The target is dTTP/UTP pyrophosphatase from Acidimicrobiales: MHRSARLGRHPGRPLTGGSSTELVLASQSPRRHELLRGLGLTFRVEPADVDESWERGEDPRAYVERVAIDKAEKVAHLLDRDGGICVLAADTTVDLDDDILAKPDDDAHARQMLEALSGRAHQVHTAVVGWTAREAIATVVTTDVTFRTLTDADIDWYLGIGEHLDKAGAYGMQTAGGALVERIDGSPSNVIGLPLAETIDVLRACGVTVARV

The starting design is a 92-residue minibinder: SAEDEERYAEVLEELAELQADFQAVNLDLEMTLSEKLAEFQEIEEEVKELIDMLSEPYQKKVKFHLESVQHKIKMVEEQIKEEEARGGGNNR

This is the structural model for those sequences.
């Protein structure tokens, strides 16, 4: 079994965001920007446009991992590779019974998704990738999310908020969609789009010093 | 059939090994883009051979393995072209 990239880095050289390492977030997500800023980090944003197509039958965890890796690699390739850069990338998907719930096409499709999620558990998977000149690290975090049983009025209310169409699974936990959630088993920030505890671990493994917040 | 299910299980095991190889190449920092492309193309051919061993219903269940590596090949080919356009490498 092959795993992550080999380490060939010179011993003792720190990769810190404040001294010799620039942190680059390879994501357009405003939610990931806010979460990362909340850690007290300074970073630049360099979005990556990669093929995010999910293929029927693909394990959702493997899917998010390869997409996050592609984002990190594409940004690392575009930036000068003289060293001193850590690229952080992520990708998030909603998994119901091993099928991915993408962004809904319209309100009727969003209703179908919310009805399918009602009163039961589903999974949210986020992959986090740290990519430097010396190493590439990928991890996938899974969180179980249980919806309360939703009445037609509950769904009407949420669709009326109008935040659902650009979100996988037709909901966003950070805002009004949190009212649909009965229970989370795992990381709340993972459901939002960036599992902060695991992100800190990846950054530290890449030699980035994370200040306490 | 029982024979089809057994063959499917055997192919799934080999596809899992190729998936691990695919990710190892993905994360390899010492390979050049051209070296990665060659490895992905070899994996692509092995995946095609394994899929061809299956009856059509089972082929559909594992087709994503082939499409995933093909997507990566396309991405790497584009990256190689971008390097050549910038004049930054002697990879021409």
């Amino acid at each position: 079994m092959h795993r992550s990239a080999r380490l060939g880095r010179h011993p003792g050289r720190p990769l810190t965001g404040g001294s010799s390492t620039e942190l680059v977030l390879a994501s357009q997500s405003p939610r990931r920007h806010e979460l990362l800023r909340g850690l007290g980090l300074t970073f630049r944003v360099e979005p990556a446009d990669v093929d995010e197509s999910w293929e029927r039958g693909e394990d959702p965890r493997a899917y998010v991992e390869r997409v996050a890796i592609d984002k990190a690699e594409k940004v690392a390739h575009l930036l000068d590779r003289d060293g001193g850069i850590c690229v952080l990338a992520a990708d998030t998907t909603v998994d119901l019974d091993d099928d991915i719930l993408a962004k809904p096409d319209d309100d009727a499709h969003a209703r179908q998704m919310l009805e399918a999620l009602s009163g039961r558990a589903h999974q949210v998977h986020t992959a986090v990738v740290g990519w430097t000149a010396r190493e590439a690290i990928a991890t996938v975090v899974t969180t179980d999310v249980t919806f309360r049983t939703l009445t037609d009025a509950d769904i009407d209310w949420y669709l009326g908020i109008g935040e659902h169409l650009d979100k996988a699974g037709a909901y966003g936990m950070q805002t009004a969609g949190g009212a649909l959630v009965e229970r989370i088993d795992g990381s709340p920030s993972n459901v939002i789009g960036l599992p902060l505890a695991e992100t800190i671990d990846v950054l530290r493994a890449c030699g980035v010093t994370v200040a306490r917040v | 059939s029982a024979e089809d299910e057994e063959r499917y299980a055997e192919v799934l095991e080999e596809l899992a090994e190729l998936q691990a190889d695919f990710q190892a190449v993905n994360l390899d920092l010492e390979m050049t883009l051209s070296e990665k492309l060659a490895e992905f193309q070899e994996i692509e051919e092995e995946v095609k051979e394994l899929i061809d061993m299956l009856s059509e219903p089972y082929q559909k269940k594992v087709k994503f393995h082939l499409e995933s590596v093909q997507h990566k090949i396309k991405m790497v080919e584009e990256q190689i072209k971008e390097e050549e356009a910038r004049g930054g490498g002697n990879n021409r």

Nothing here has been measured; every structure and every outcome is a computed prediction.

The binder's D21 has no steady target contact, and its Q79 only grazes target E73, K74 and H77. Would passing over D21N with Q79E mean missing a better binder?

No, predicted binding falls far below that of the start, which remains the running best. The variant cannot be placed reliably on the target. A new negative charge near target E73 may be unwelcome, though the two substitutions are not tested apart.

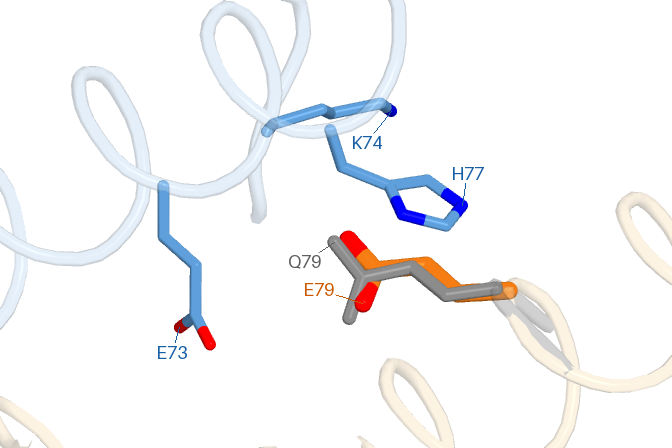
Q79E overlaid on the earlier pose near target E73, K74 and H77, with the old side chain gray, the new one orange and target residues blue. Here and below, any dashes link polar atoms that lie close in one sampled model; the text counts only contacts that most of the models share.

Binder L27 rests against target I69 and A136, while binder E83 brushes target H77. Is L27Q with E83D affinity-enhancing, affinity-reducing or neutral?

It is predicted to be strongly affinity-reducing, and no dependable pose emerges. A likely cause is that glutamine brings a polar amide to a hydrophobic patch that suits leucine, although E83D may contribute.

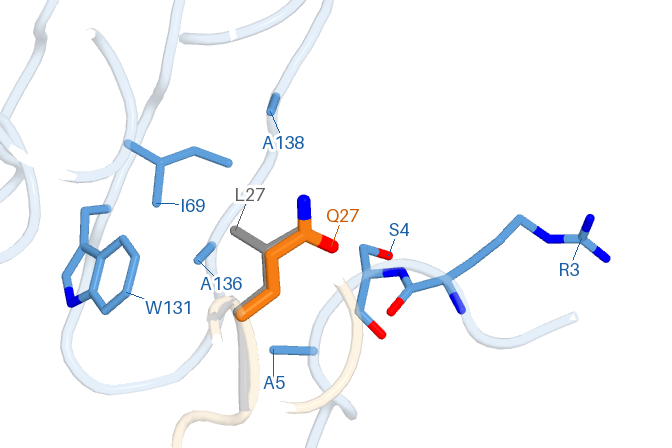
L27Q overlaid on the earlier pose, beside target I69, W131, A136 and A138.

Binder Q23 hydrogen-bonds to target E65, and binder F64 lies against target loop residues E55, G57 and E58. Would Q23L with F64L be preferred over the running best?

No, the start is expected to bind better. The variant's placement is uncertain, but leucine offers neither glutamine's hydrogen bond nor phenylalanine's flat face, and either loss could matter.

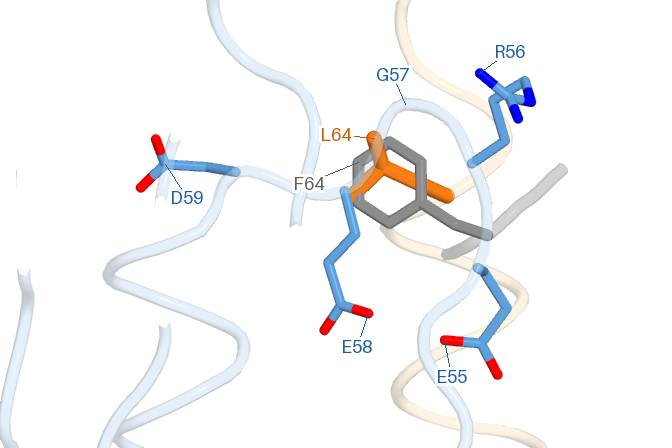
F64L beside the target loop from E55 to D59.

Binder A20 makes no lasting contact, and binder D28 just reaches target A5. Does A20V with D28R bring a gain in affinity?

No, modelled affinity drops, and there is no trustworthy pose. The sparse contacts at these positions do not explain the loss.

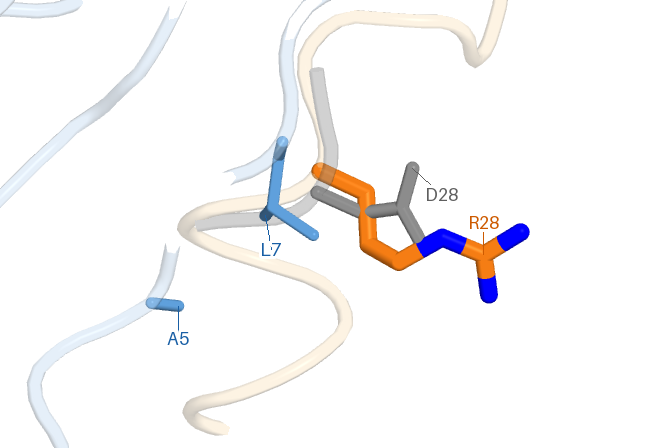
D28R near target A5 and L7.

Binder V25 has no steady partner on the target, while S68, on the binder's third helix, hydrogen-bonds to target R66. Would skipping V25D with S68T mean missing a better binder?

Yes, predicted binding improves, and this variant becomes the running best. D25 still makes no steady contact, and T68 packs against target R66. Elsewhere, binder M75 gains contact with target E73 and binder Q79 forms a backbone hydrogen bond with target H77, while binder E30 loses its salt bridge to target R6. Threonine's extra methyl group may help seat the third helix, but V25D could share the credit.

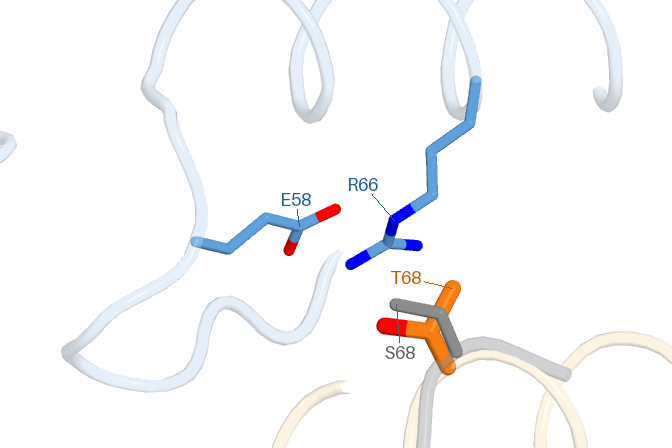
S68T beside target E58 and R66.

Binder Q23 now only skims target E65 and I69, and binder loop residue L29 sits against target W131, R134 and E135. How should Q23R with L29V be classed for affinity?

As sharply affinity-reducing in the prediction. No reliable pose is found, so contacts cannot explain the result, and neither substitution can be blamed individually.

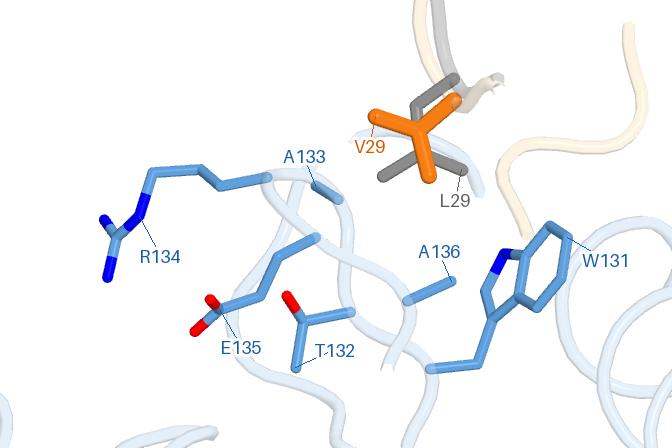
L29V overlaid on the earlier pose, beside target W131 to A136.

In the running best, binder E83 leans on target H77, and binder R86 hydrogen-bonds to that histidine's backbone. Would E83A with R86V be the better choice for engaging the target?

No, the running best keeps the higher predicted affinity. A83 has no steady contact, and V86 merely brushes target R81. The shorter side chains probably release this end of the third helix from target H77.

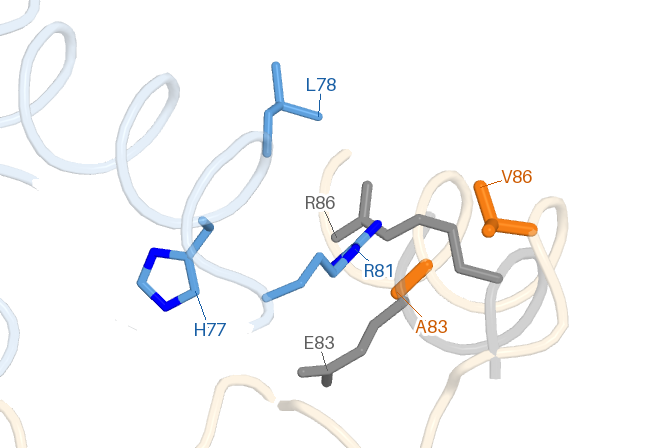
R86V and E83A near target H77, L78 and R81.

Binder M75 lies across target D70, E73 and K74, and binder R86 bonds to the backbone of target H77. Is M75K with R86Q a gain-of-affinity pair?

No, computed affinity falls steeply, with no convincing pose. Despite the nearby acids, lysine may be repelled by target K74, and glutamine may be too short to keep arginine's hydrogen bond.

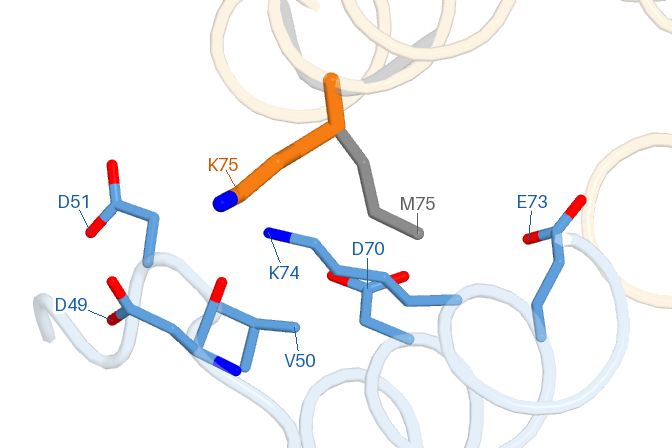
M75K overlaid on the earlier pose, near target D70, E73 and K74.

In the binder's loop, L29 contacts target W131, R134 and E135, while M31 has no steady target contact. Would leaving out L29V with M31L mean losing a better binder?

Yes, the pair is predicted to bind far better and is carried forward. V29 keeps those contacts and adds target A136, while L31 stays unengaged. Binder N26 gains packing against target I69, but binder M75 loses target E73, and binder Q79 and E83 loosen their hold on target H77. Since L29V also appeared in a much poorer variant, its value seems to depend on context; perhaps L31 shapes the loop so that the smaller, branched valine fits.

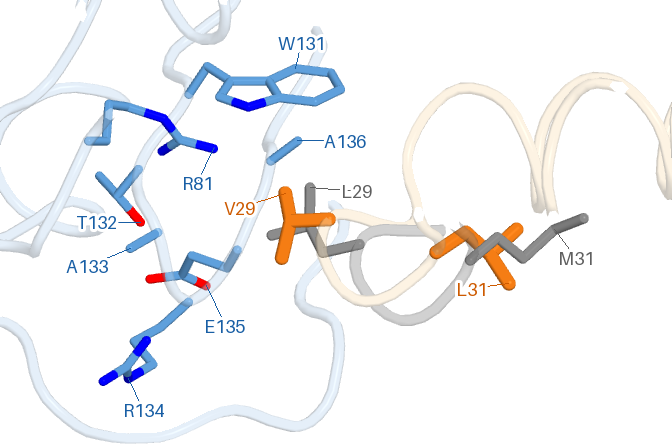
L29V and M31L with target R81 and W131 to A136.

Binder Q23 lightly touches target E65 and I69, and binder H71 packs against and hydrogen-bonds to target D51 and E55. Does Q23R with H71R count as enhancing, reducing or neutral?

It enhances predicted affinity and gives the new running best. R23 packs against target E65 and forms a salt bridge with it. R71 rests on target D51, though close to the like charge of target R66, and binder N26 loses its packing with target I69. The salt bridge plausibly drives the gain, but is not isolated. R23 and V29 fared badly together earlier, so L31, R71 or both apparently change how that pair is tolerated.

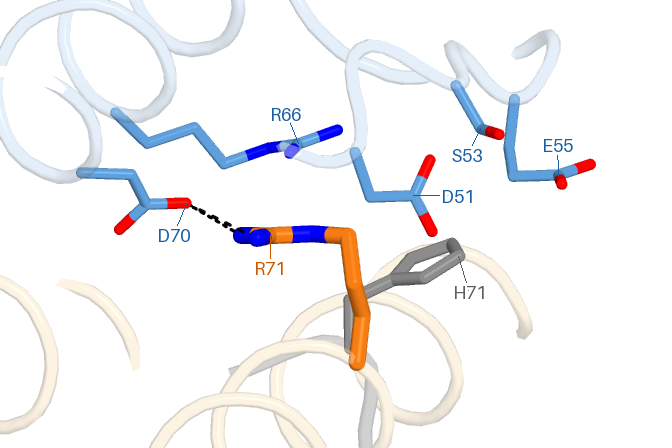
H71R among target D51, E55, R66 and D70.

Binder R23 pairs with target E65, and binder V29 nestles against target W131, R134, E135 and A136. Would R23M with V29E be favored over the running best?

No, it is modelled to bind far worse, and the pose shifts. M23 settles on target I69, W131, A136 and A138, while E29 only grazes target H77. Binder L27 trades target I69, A136 and A138 for W131, and binder Q19 gains hydrogen bonds to target E65 and the A138 backbone. Glutamate probably cannot occupy valine's site beside target E135, and methionine may compete for the patch that L27 held.

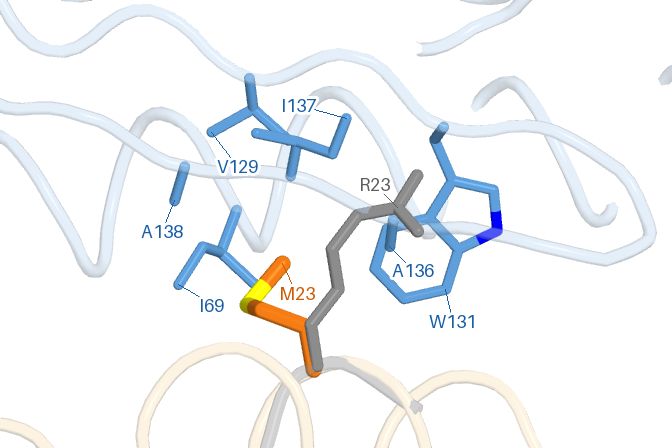
R23M near target I69, W131, A136 and A138, with the old binder overlaid on the new pose.

Binder E67 touches target E55 despite their shared negative charge, and binder E83 scarcely reaches target H77. Does E67I with E83D raise affinity?

No, predicted affinity is much lower, and the binder adopts a different pose. I67 contacts target A62, and D83 has no steady partner. Isoleucine may favor another placement, or aspartate, a poor helix former, may unsettle the third helix. Both variants containing E83D so far fare badly, but neither isolates it.

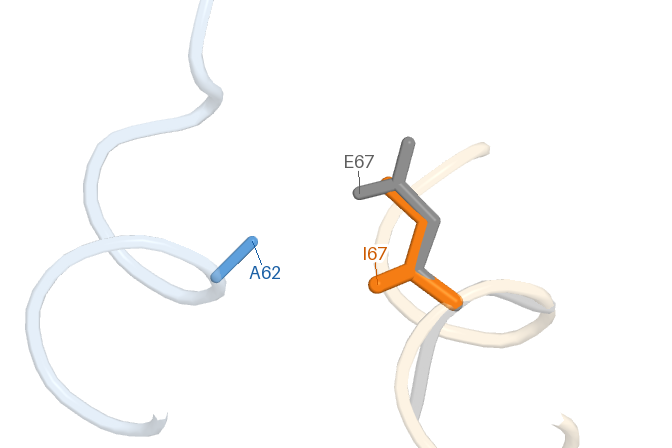
E67I beside target A62, with the old binder overlaid on the new pose.

Binder N26 makes only glancing contact with target I69, D70, E73 and W131, and binder L33 rests on target H77. Would discarding N26W with L33R mean missing a better binder?

No, predicted binding declines. W26 packs against target R66, I69 and D70 and hydrogen-bonds to E73, while R33 keeps target H77 and adds a hydrogen bond to it. Binder R23 also bonds to the backbone of target A138, and binder Q79 meets target H77. However, the salt bridge from binder K36 to target E73 goes, as does the packing of binder T68 and M75 against target R66 and K74, respectively. The bulky tryptophan may displace interactions worth more than those it adds.

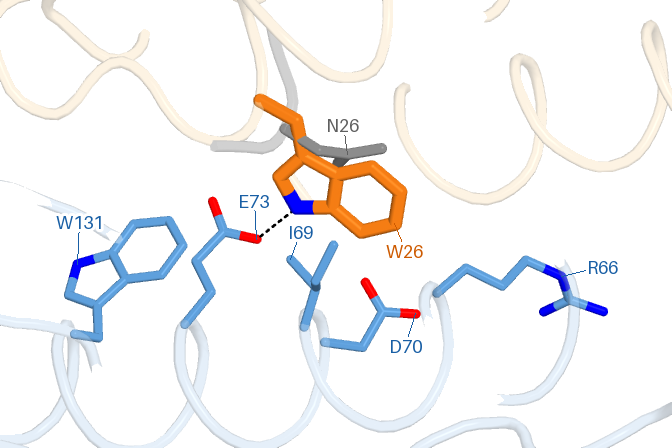
N26W among target R66, I69, D70, E73 and W131.

Binder R71 lies against target D51 near R66, and binder K72 forms salt bridges with target D70 and E73. Which way, if any, does R71E with K72A move affinity?

Sharply down in the prediction, leaving no credible pose. Alanine cannot form the salt bridges, and glutamate would face target D51, so the pair probably spoils the charge match with this acidic surface.

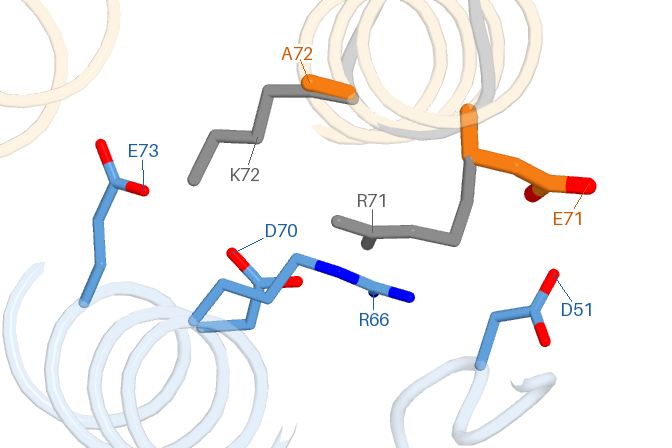
R71E and K72A overlaid on the earlier pose, near target D51, R66, D70 and E73.

Binder E67 sits against the like-charged target E55, and binder M75 against target D70 and K74. Would E67K with M75L be preferred for engaging the target?

No, predicted binding is about the same, so the running best stands. K67 touches target E55 without forming a salt bridge, L75 keeps target D70 but not K74, and binder R71 gains contact with target E55. Relieved repulsion may offset lost packing, or both substitutions may simply matter little.

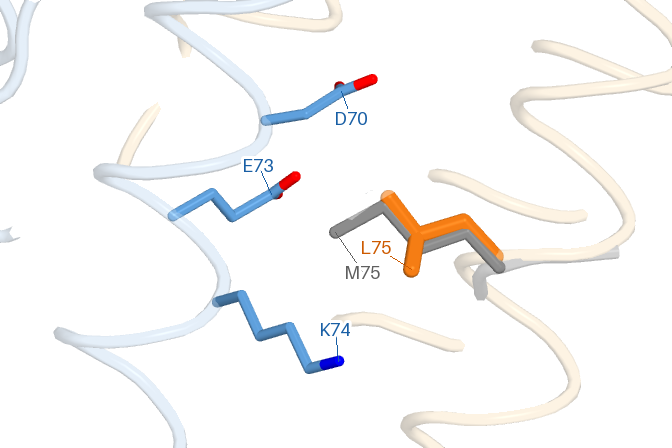
M75L beside target D70, E73 and K74.

With binder R71 on target D51, and binder M75 on target D70 and K74, is R71N with M75H a gain-of-affinity step?

No, computed affinity is greatly reduced. N71 hydrogen-bonds to target E55 and H75 meets target V50, so both leave their former partners. Histidine may be too rigid and polar to replace methionine, although losing arginine's reach and charge could also count.

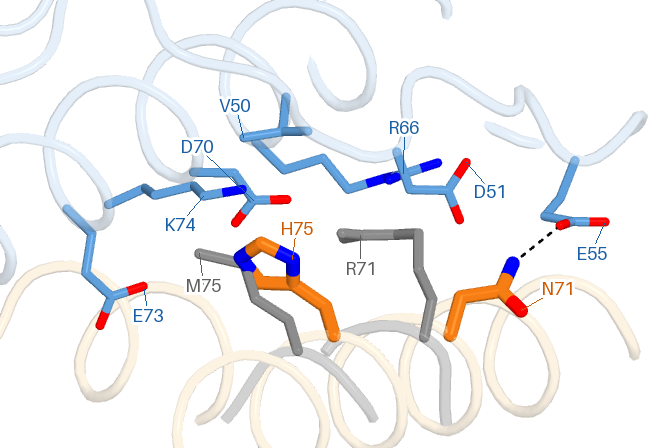
R71N and M75H near target V50, D51, E55, D70 and K74.

Binder R23 forms a salt bridge with target E65, and binder F64 covers target E55, G57 and E58. Would dropping R23F with F64Y mean missing a better binder?

No, it is expected to bind far worse and has no well-defined pose. Phenylalanine cannot keep the salt bridge, and tyrosine's hydroxyl may fit poorly against the target loop; either could be responsible.

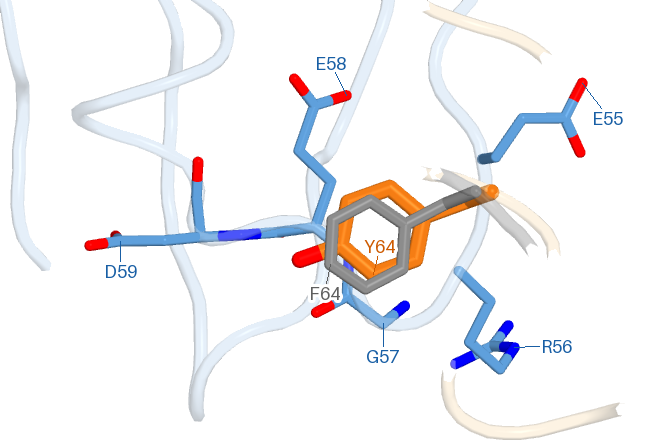
F64Y overlaid on the earlier pose, beside target E55 to D59.

Which design comes out best overall?

The one carrying Q23R, V25D, L29V, M31L, S68T and H71R, which has a confidently modelled interface and is predicted to bind far better than the start: SAEDEERYAEVLEELAELQADFRADNLDVELTLSEKLAEFQEIEEEVKELIDMLSEPYQKKVKFHLETVQRKIKMVEEQIKEEEARGGGNNR

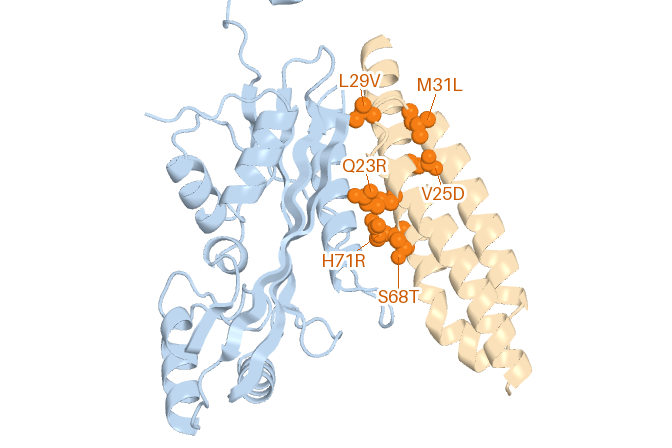
The final complex, with the target pale blue, the binder pale orange and side chains that differ from the start as orange spheres.

What does this target want from a binder?

The predictions favor positive side chains facing its acids: binder R23 at target E65, K36 at target E73, R71 at target D51, and K72 at target D70 and E73. They also favor nonpolar packing, with binder L27 on target I69, A136 and A138, V29 beside target W131, L33 on target H77, and F64 on the loop around target G57. Binder T68 suits target R66, and position 75 takes methionine or, alongside E67K, leucine. Binder D25 and L31 accompany predicted gains without steady target contact.

Because substitutions come in pairs, these preferences are inferences. The predictions argue against polar or acidic residues at binder positions 27 and 29, removing positive charge at 23, 71 or 72, lysine or histidine at 75, replacing F64, shortening 83 and 86, and bulk at 26 that costs existing contacts.